The target was a MaoC-like domain-containing protein from Pseudomonadota.

Target sequence: MVPAYARVLLGKKPYSAPSGTVIEPVELEARTVKLSAAHLQRYRDVCAVPASARGLPPAYLHVLAMPLHMQLFVVKNFPVKVLGLIHLRNTIRVLAPVDERAPLRLRVHFDTMRETDYGQEYDFTTSYEQNGALVWEEISTMFARGTSGPKEGSKRPVIERSNHPETGTHTDTLEVADNTGWRYARVSGDFNPIHLTARTAQMFGFKQAVAHGMWSMGRCLASAAPHIPNMKIQIDTQFKLPVYIPSQALARTWAVEGGADISMCTMKGDRLHLAMQVRTL

Starting binder sequence: DDDNITEIQIIFYDEDGEIVGRLIIRADLNDESDRRLIYEVFFSVAFEVFGGDIELARRLLREFLRQLE

A model of the two together, with the target as the first chain:
């Protein structure tokens, strides 16, 4: 048996890839992924998933894919600084119930980089199968700023506005506790120092530690849980302003036909941390 | 300035060869303050990843330091 170890990768990489860079596609697979009840409970705790919520939390399987996603950067020579990538959007499709006691087959892949008017987008795709059926899939879009200025009239896509009352159907005050970054890191394996302490975050130009975007998403889904259909849904998320640790934020949910619109915003309600839409497929 | 900044990616593996954590640091390896912070962060993360096993975290830190030489 080999002792536990840490592998160190060093290098200088640009914040964006040179124009025309070709990145070879890669797909990684874990044929047998098993859920740990203890690990799932820690996720439920850190995201404050209510006891009444049914099934797996919708974003939980993202966390189980962490080892394979991290393996991409060991196997694939990724052309830009990982710490310079911004989590721009996430799409999750929940396609079938998951038997928590049976293994899952996990695949992750990266295909290519997409040039846009304001930078480069990188899509990381995750899928899970159980008993031969696709049960869950995800596309995470990461962004690297380009060296060219934006083209005239170009804008990033935004989630469509709905005609909502300002307070929403349901509003929670979210506590972003002092240890949230460490607790989520223990669950996800993502120990990026920006999430851990004010001192380590300051190395990256932030006054305080910043919450993981996927924690914010999971926490908001937990707040909205009574308004989320059980299965066959698509969840679209756009990430905006960073969520500082410690802090408070407002989670607002609007019930709509076929799902919910969800936001996380500052306590004044005037600045957006994330916007999310849940729709039946 | 930027010529001295290194991205250091650290992948933690358990005894079964499974990835259990990732730490990525941006630092100037010629800056004593940055080096000290890297060591503190590495140890804290290794300690947390491996369930509070101090001796394992110390061994991993020594191995990390050798890899930076």
């Amino acid at each position: 048996m080999v002792p536990a170890y840490a592998r160190v990768l060093l290098g200088k990489k640009p914040y964006s890839a040179p124009s025309g860079t070709v990145i070879e596609p890669v797909e990684l697979e874990a044929r047998t992924v098993k859920l740990s009840a203890a690990h799932l409970q820690r996720y439920r705790d850190v995201c404050a998933v209510p006891a009444s919520a049914r099934g797996l939390p919708p974003a939980y399987l993202h966390v189980l894919a962490m080892p394979l996603h991290m393996q991409l950067f060991v196997v694939k020579n990724f052309p830009v600084k990982v710490l310079g990538l911004i989590h721009l959007r996430n799409t999750i499709r929940v396609l079938a119930p998951v038997d928590e006691r049976a293994p899952l087959r996990l695949r992750v892949h990266f295909d290519t980089m997409r040039e846009t008017d304001y930078g480069q987008e990188y899509d990381f795709t995750t899928s899970y199968e159980q008993n031969g059926a696709l049960v869950w899939e995800e596309i995470s879009t990461m962004f690297a700023r380009g060296t060219s200025g934006p083209k005239e009239g170009s804008k990033r896509p935004v989630i469509e506005r709905s005609n909502h009352p300002e307070t929403g159907t349901h509003t929670d005050t979210l506590e972003v506790a002092d240890n949230t970054g460490w607790r989520y890191a223990r669950v996800s394996g993502d120990f990026n120092p920006i999430h851990l302490t004010a001192r380590t975050a300051q190395m990256f130009g932030f006054k305080q530690a910043v919450a993981h975007g996927m924690w914010s998403m999971g926490r908001c889904l937990a707040s909205a849980a009574p308004h989320i259909p059980n299965m066959k849904i698509q969840i679209d998320t756009q990430f905006k302003l960073p969520v500082y640790i410690p802090s408070q934020a407002l989670a607002r949910t609007w019930a709509v036909e076929g799902g919910a619109d969800i936001s996380m915003c500052t306590m004044k309600g005037d600045r957006l941390h994330l916007a999310m839409q849940v729709r039946t497929l | 300035d930027d010529d001295n900044i290194t991205e250091i990616q650290i992948i933690f593996y358990d005894e079964d060869g499974e990835i259990v954590g990732r730490l990525i640091i941006r630092a100037d390896l010629n800056d004593e303050s940055d080096r000290r912070l890297i060591y503190e962060v590495f140890f804290s993360v290794a300690f947390e990843v491996f369930g509070g096993d101090i001796e394992l975290a110390r061994r991993l830190l020594r191995e990390f330091l050798r890899q930076l030489e």

All structures and binding outcomes here were computed rather than measured, so read them as predictions.

The first mutant combined Ile11 to Leu with Arg22 to Met, and in the model it appeared to bind better than the starting design. Both positions kept their backbone hydrogen bonds to the target. On the binder's first strand, Leu11 still touched the target's Val74 and also reached Met70. On the second strand, Met22 kept arginine's contact with target Met70 and added Asp190 and Asn192. A flexible, uncharged chain plausibly suited the greasy surface around Met70, though neither edit was tested alone. This mutant became the current lead.

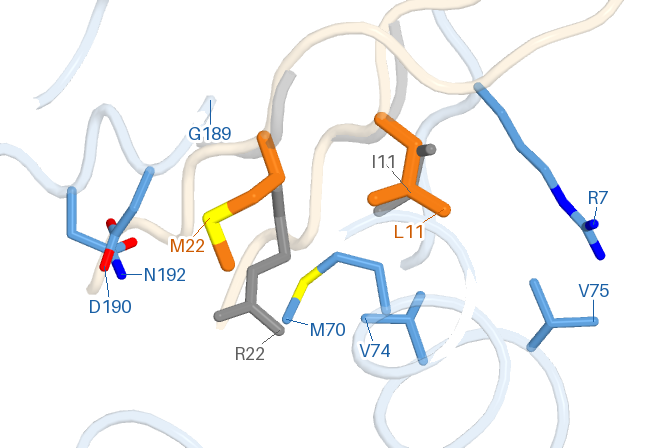
Ile11 to Leu and Arg22 to Met near target Met70, Val74, Asp190 and Asn192, with old side chains gray, new ones orange and target residues blue. Here and below, any dashes link polar atoms that lie close in one sampled model; the description keeps to bonds found in a majority of the models.

Phe50 to Leu, in the first helix, had an unfavorable predicted effect on binding. The ring had rested against target Ala4, whereas leucine met Pro3, and binder Leu56 also lost Ala4. The smaller side chain may have covered this stretch less well, and Phe50 stayed.

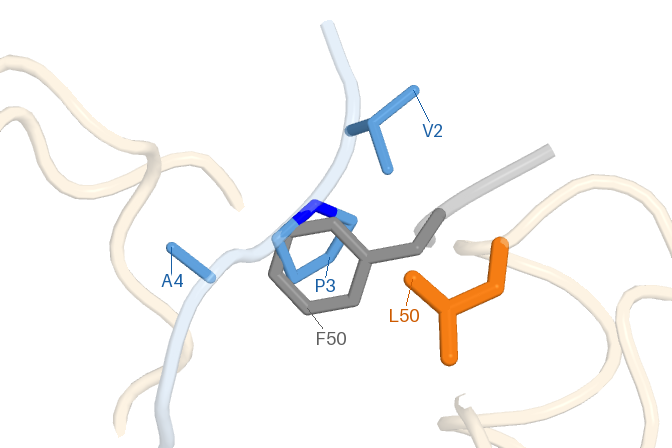
Phe50 to Leu beside target Val2, Pro3 and Ala4.

The mutant carrying Glu40 to Asp and Leu56 to Ile was predicted to outperform the current lead. Shortening residue 40 in the first helix removed a salt bridge to target Arg199, while residue 56 in the second helix let go of target Ala4. Binder Leu11 gained target Leu9, but the contacts did not readily explain the improvement. Both edits were carried forward.

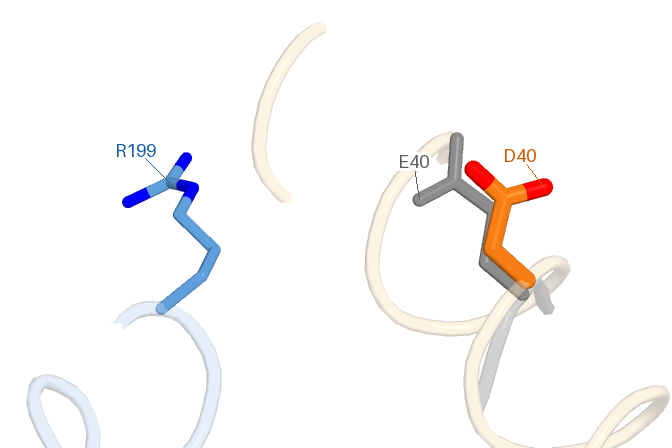
Glu40 to Asp beside target Arg199.

Compared with the current lead, Arg26 to Gln ranked higher for predicted binding. At this second-strand position, arginine had leaned on target Phe204; glutamine instead hydrogen-bonded to Tyr15 and touched Leu83. A shorter, neutral side chain may have fitted these largely hydrophobic neighbors better while still offering a hydrogen bond. The edit was kept.

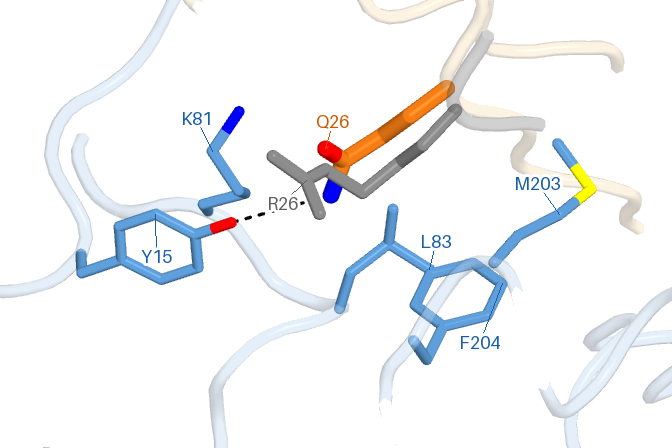
Arg26 to Gln among target Tyr15, Lys81, Leu83 and Phe204.

Adding Ser44 to Pro and Glu48 to His made modelled binding much weaker. Both new residues touched target Trp182, which serine had only grazed, but histidine lost glutamate's salt bridge to target Arg186. Proline also lacks a backbone amide hydrogen and may have disturbed the first helix. Either edit could have been responsible, and both were dropped.

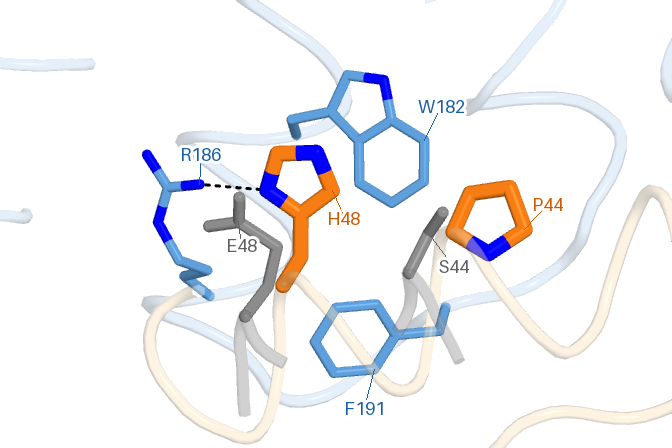
Ser44 to Pro and Glu48 to His near target Trp182, Arg186 and Phe191.

For Gln9 to Val, the computed result was a loss in binding relative to the current lead. This first-strand position kept its backbone pairing with target Leu9 and its contact with Val74, although binder Ile19 lost target Met70. The local contacts offered no explanation, and Gln9 was retained.

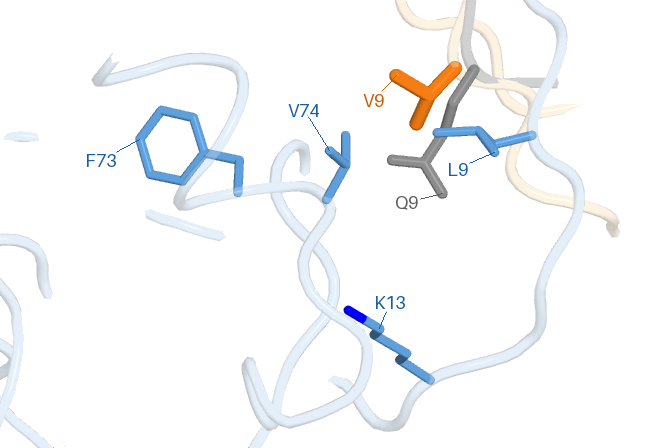
Gln9 to Val near target Leu9, Lys13, Phe73 and Val74.

In the model, Ile25 to Leu, Leu37 to Phe and Glu48 to Asn together appeared to improve binding. Leu25, on the second strand, only brushed target Pro193, where isoleucine had made no lasting contact. In the first helix, Phe37 kept leucine's contacts with target Arg199 and Met203 and added Thr200, which binder Val41 now reached too. Asn48 stayed against target Trp182 and replaced the Arg186 salt bridge with a hydrogen bond. The broad ring may have covered the target helix more fully, but the credit could not be divided. All three edits entered the current lead.

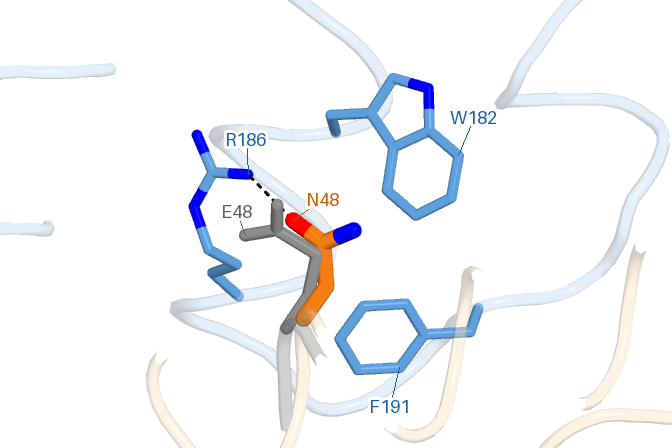
Glu48 to Asn near target Trp182, Arg186 and Phe191.

The predicted effect of Gln26 to Arg with Phe42 to Met was strongly unfavorable. Gln26 had by then been lying against target Met203 and Phe204, hydrogen-bonded to the Met203 backbone. Arginine instead met Tyr15 and brought its positive charge close to target Lys81, suggesting repulsion consistent with the earlier preference for glutamine. In the first helix, Met42 lost phenylalanine's contact with target Ala6 and scarcely reached Val8, so it may have contributed too. Neither edit was kept.

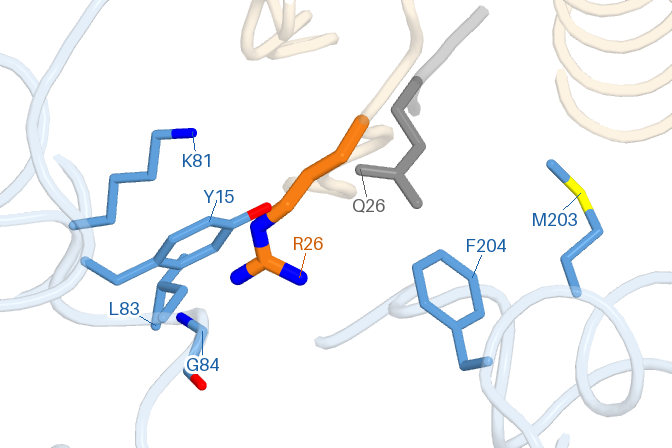
Gln26 to Arg among target Tyr15, Lys81, Met203 and Phe204.

A mutant with Met22 to Arg and Phe37 to Leu performed worse than the current lead in predicted binding. Arg22 preserved the backbone bonds to target Gly189 and Phe191 but lost Val74, and Leu37 lost target Thr200. Reduced packing at either site could have explained the decline, and both reversions were discarded.

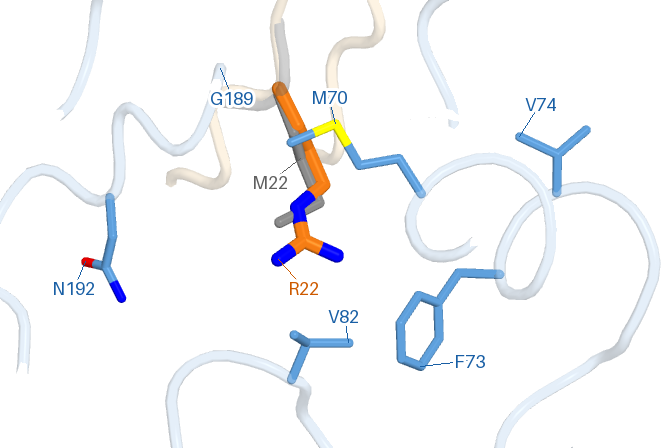
Met22 to Arg near target Met70, Val74 and Gly189.

Set against the current lead, Thr6 to Asp with Ile24 to Pro ranked about equally for predicted binding. On the first strand, Asp6 traded contact with target Leu10 for a salt bridge to Lys12. On the second, Pro24 kept target Leu83, lost Val82 and gained Asn192 and Pro193. Gains and losses may have balanced, and the current lead stood.

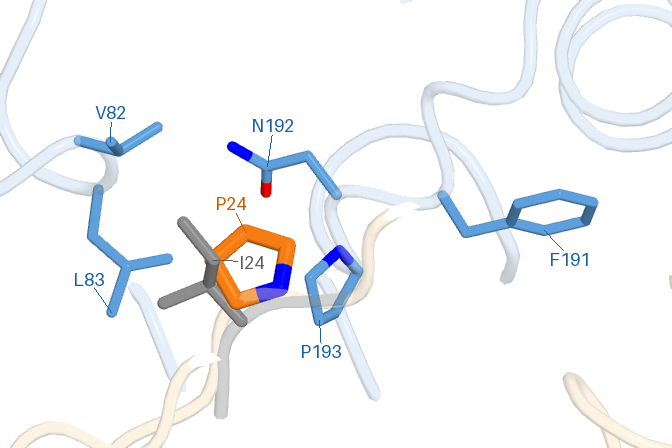
Ile24 to Pro among target Val82, Leu83, Asn192 and Pro193.

Introducing Gln9 to Val into this later lead was predicted to weaken binding. Valine again preserved the contacts with target Leu9 and Val74, but binder Met22 lost Val74. Valine generally suits strands, so the cost may have been indirect. The edit was not adopted.

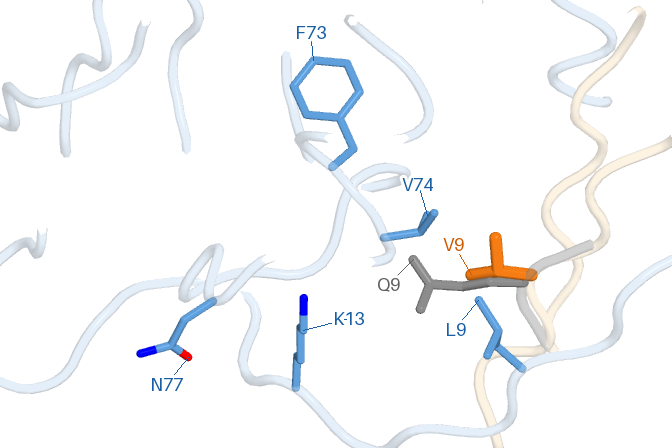
Gln9 to Val near target Leu9, Phe73, Val74 and Asn77.

For Leu11 to Ile, Met22 to Thr and Phe37 to Leu together, the computed result was a large loss in binding. Ile11 kept leucine's contacts, but the short, polar Thr22 no longer reached target Val74, and Leu37 again gave up target Thr200. Binder Ile19 also shifted from target Met70 and Gln71 to Met66. Thinner hydrophobic packing was a plausible cause, though no single edit could be blamed. The mutant was set aside.

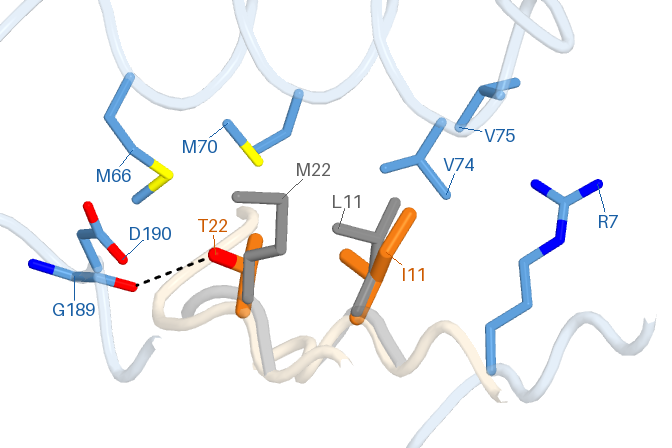
Leu11 to Ile and Met22 to Thr near target Met66, Met70 and Val74.

Ile24 to Pro with Arg62 to Glu appeared to leave modelled binding about the same. Proline again exchanged target Val82 for Asn192 and Pro193, while residue 62, in the second helix, made no lasting target contact in either form. Position 24 seemed tolerant of proline, but neither edit was carried forward.

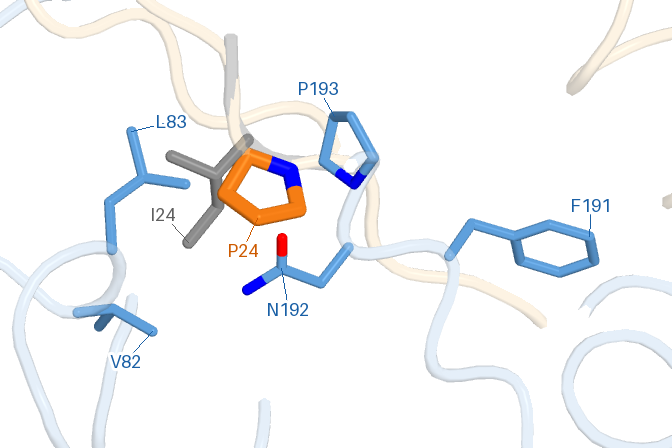
Ile24 to Pro beside target Val82, Leu83, Asn192 and Pro193.

Thr6 to Asp with Gln9 to Val was unfavorable for predicted binding. Asp6 left target Leu10 and this time only grazed Lys12. Val9 kept glutamine's contacts, while binder Met22 again lost target Val74. Valine's earlier results made it the likelier cause, and both edits were dropped.

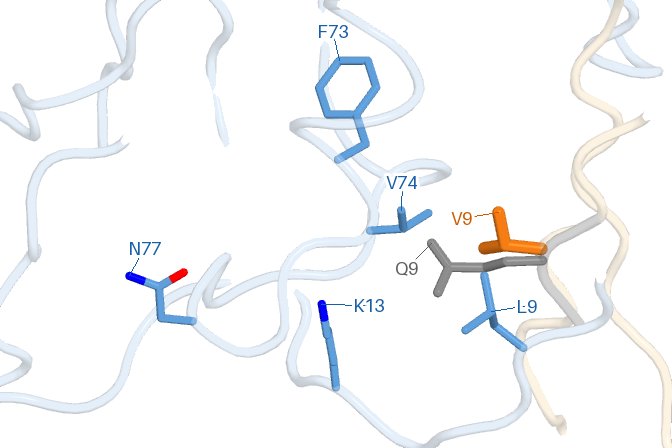
Gln9 to Val beside target Leu9, Lys13, Val74 and Asn77.

The best design overall was the seventh mutant, predicted to bind far better than the start, with a confidently modelled interface. It carried Ile11 to Leu, Arg22 to Met, Ile25 to Leu, Arg26 to Gln, Leu37 to Phe, Glu40 to Asp, Glu48 to Asn and Leu56 to Ile.

Final binder sequence: DDDNITEIQILFYDEDGEIVGMLILQADLNDESDRRFIYDVFFSVAFNVFGGDIEIARRLLREFLRQLE

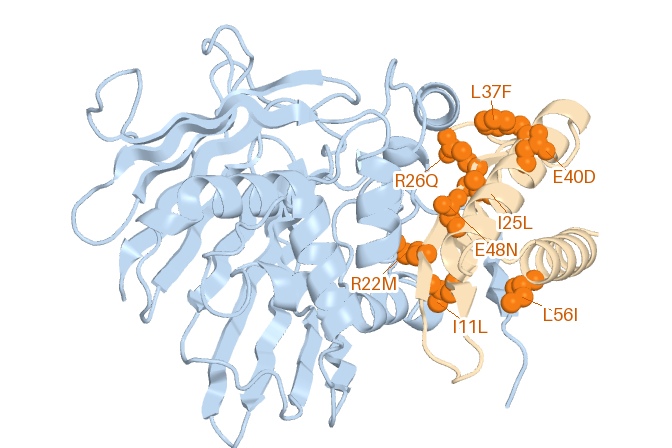
The final complex, with the target pale blue, the binder pale orange and side chains that differ from the start as orange spheres.

The predictions favored a binder whose positions 7, 9, 11 and 13 paired with the target's backbone from Tyr5 to Gly11, and whose position 22 paired with target Gly189 and Phe191. On that framework, the clearest preferences were glutamine over valine at 9 and glutamine over arginine at 26. Combined edits supported hydrophobic Leu11 and Met22 near target Met70 and Val74, aromatic Phe37 against target Arg199, Thr200 and Met203, and a polar residue at 48 able to bond to target Arg186. The salt bridge from position 40 appeared dispensable. The models also favored keeping the binder's Phe50 and possibly Phe42, and, judging only from combined edits, avoiding arginine or threonine at 22 and proline at helical position 44.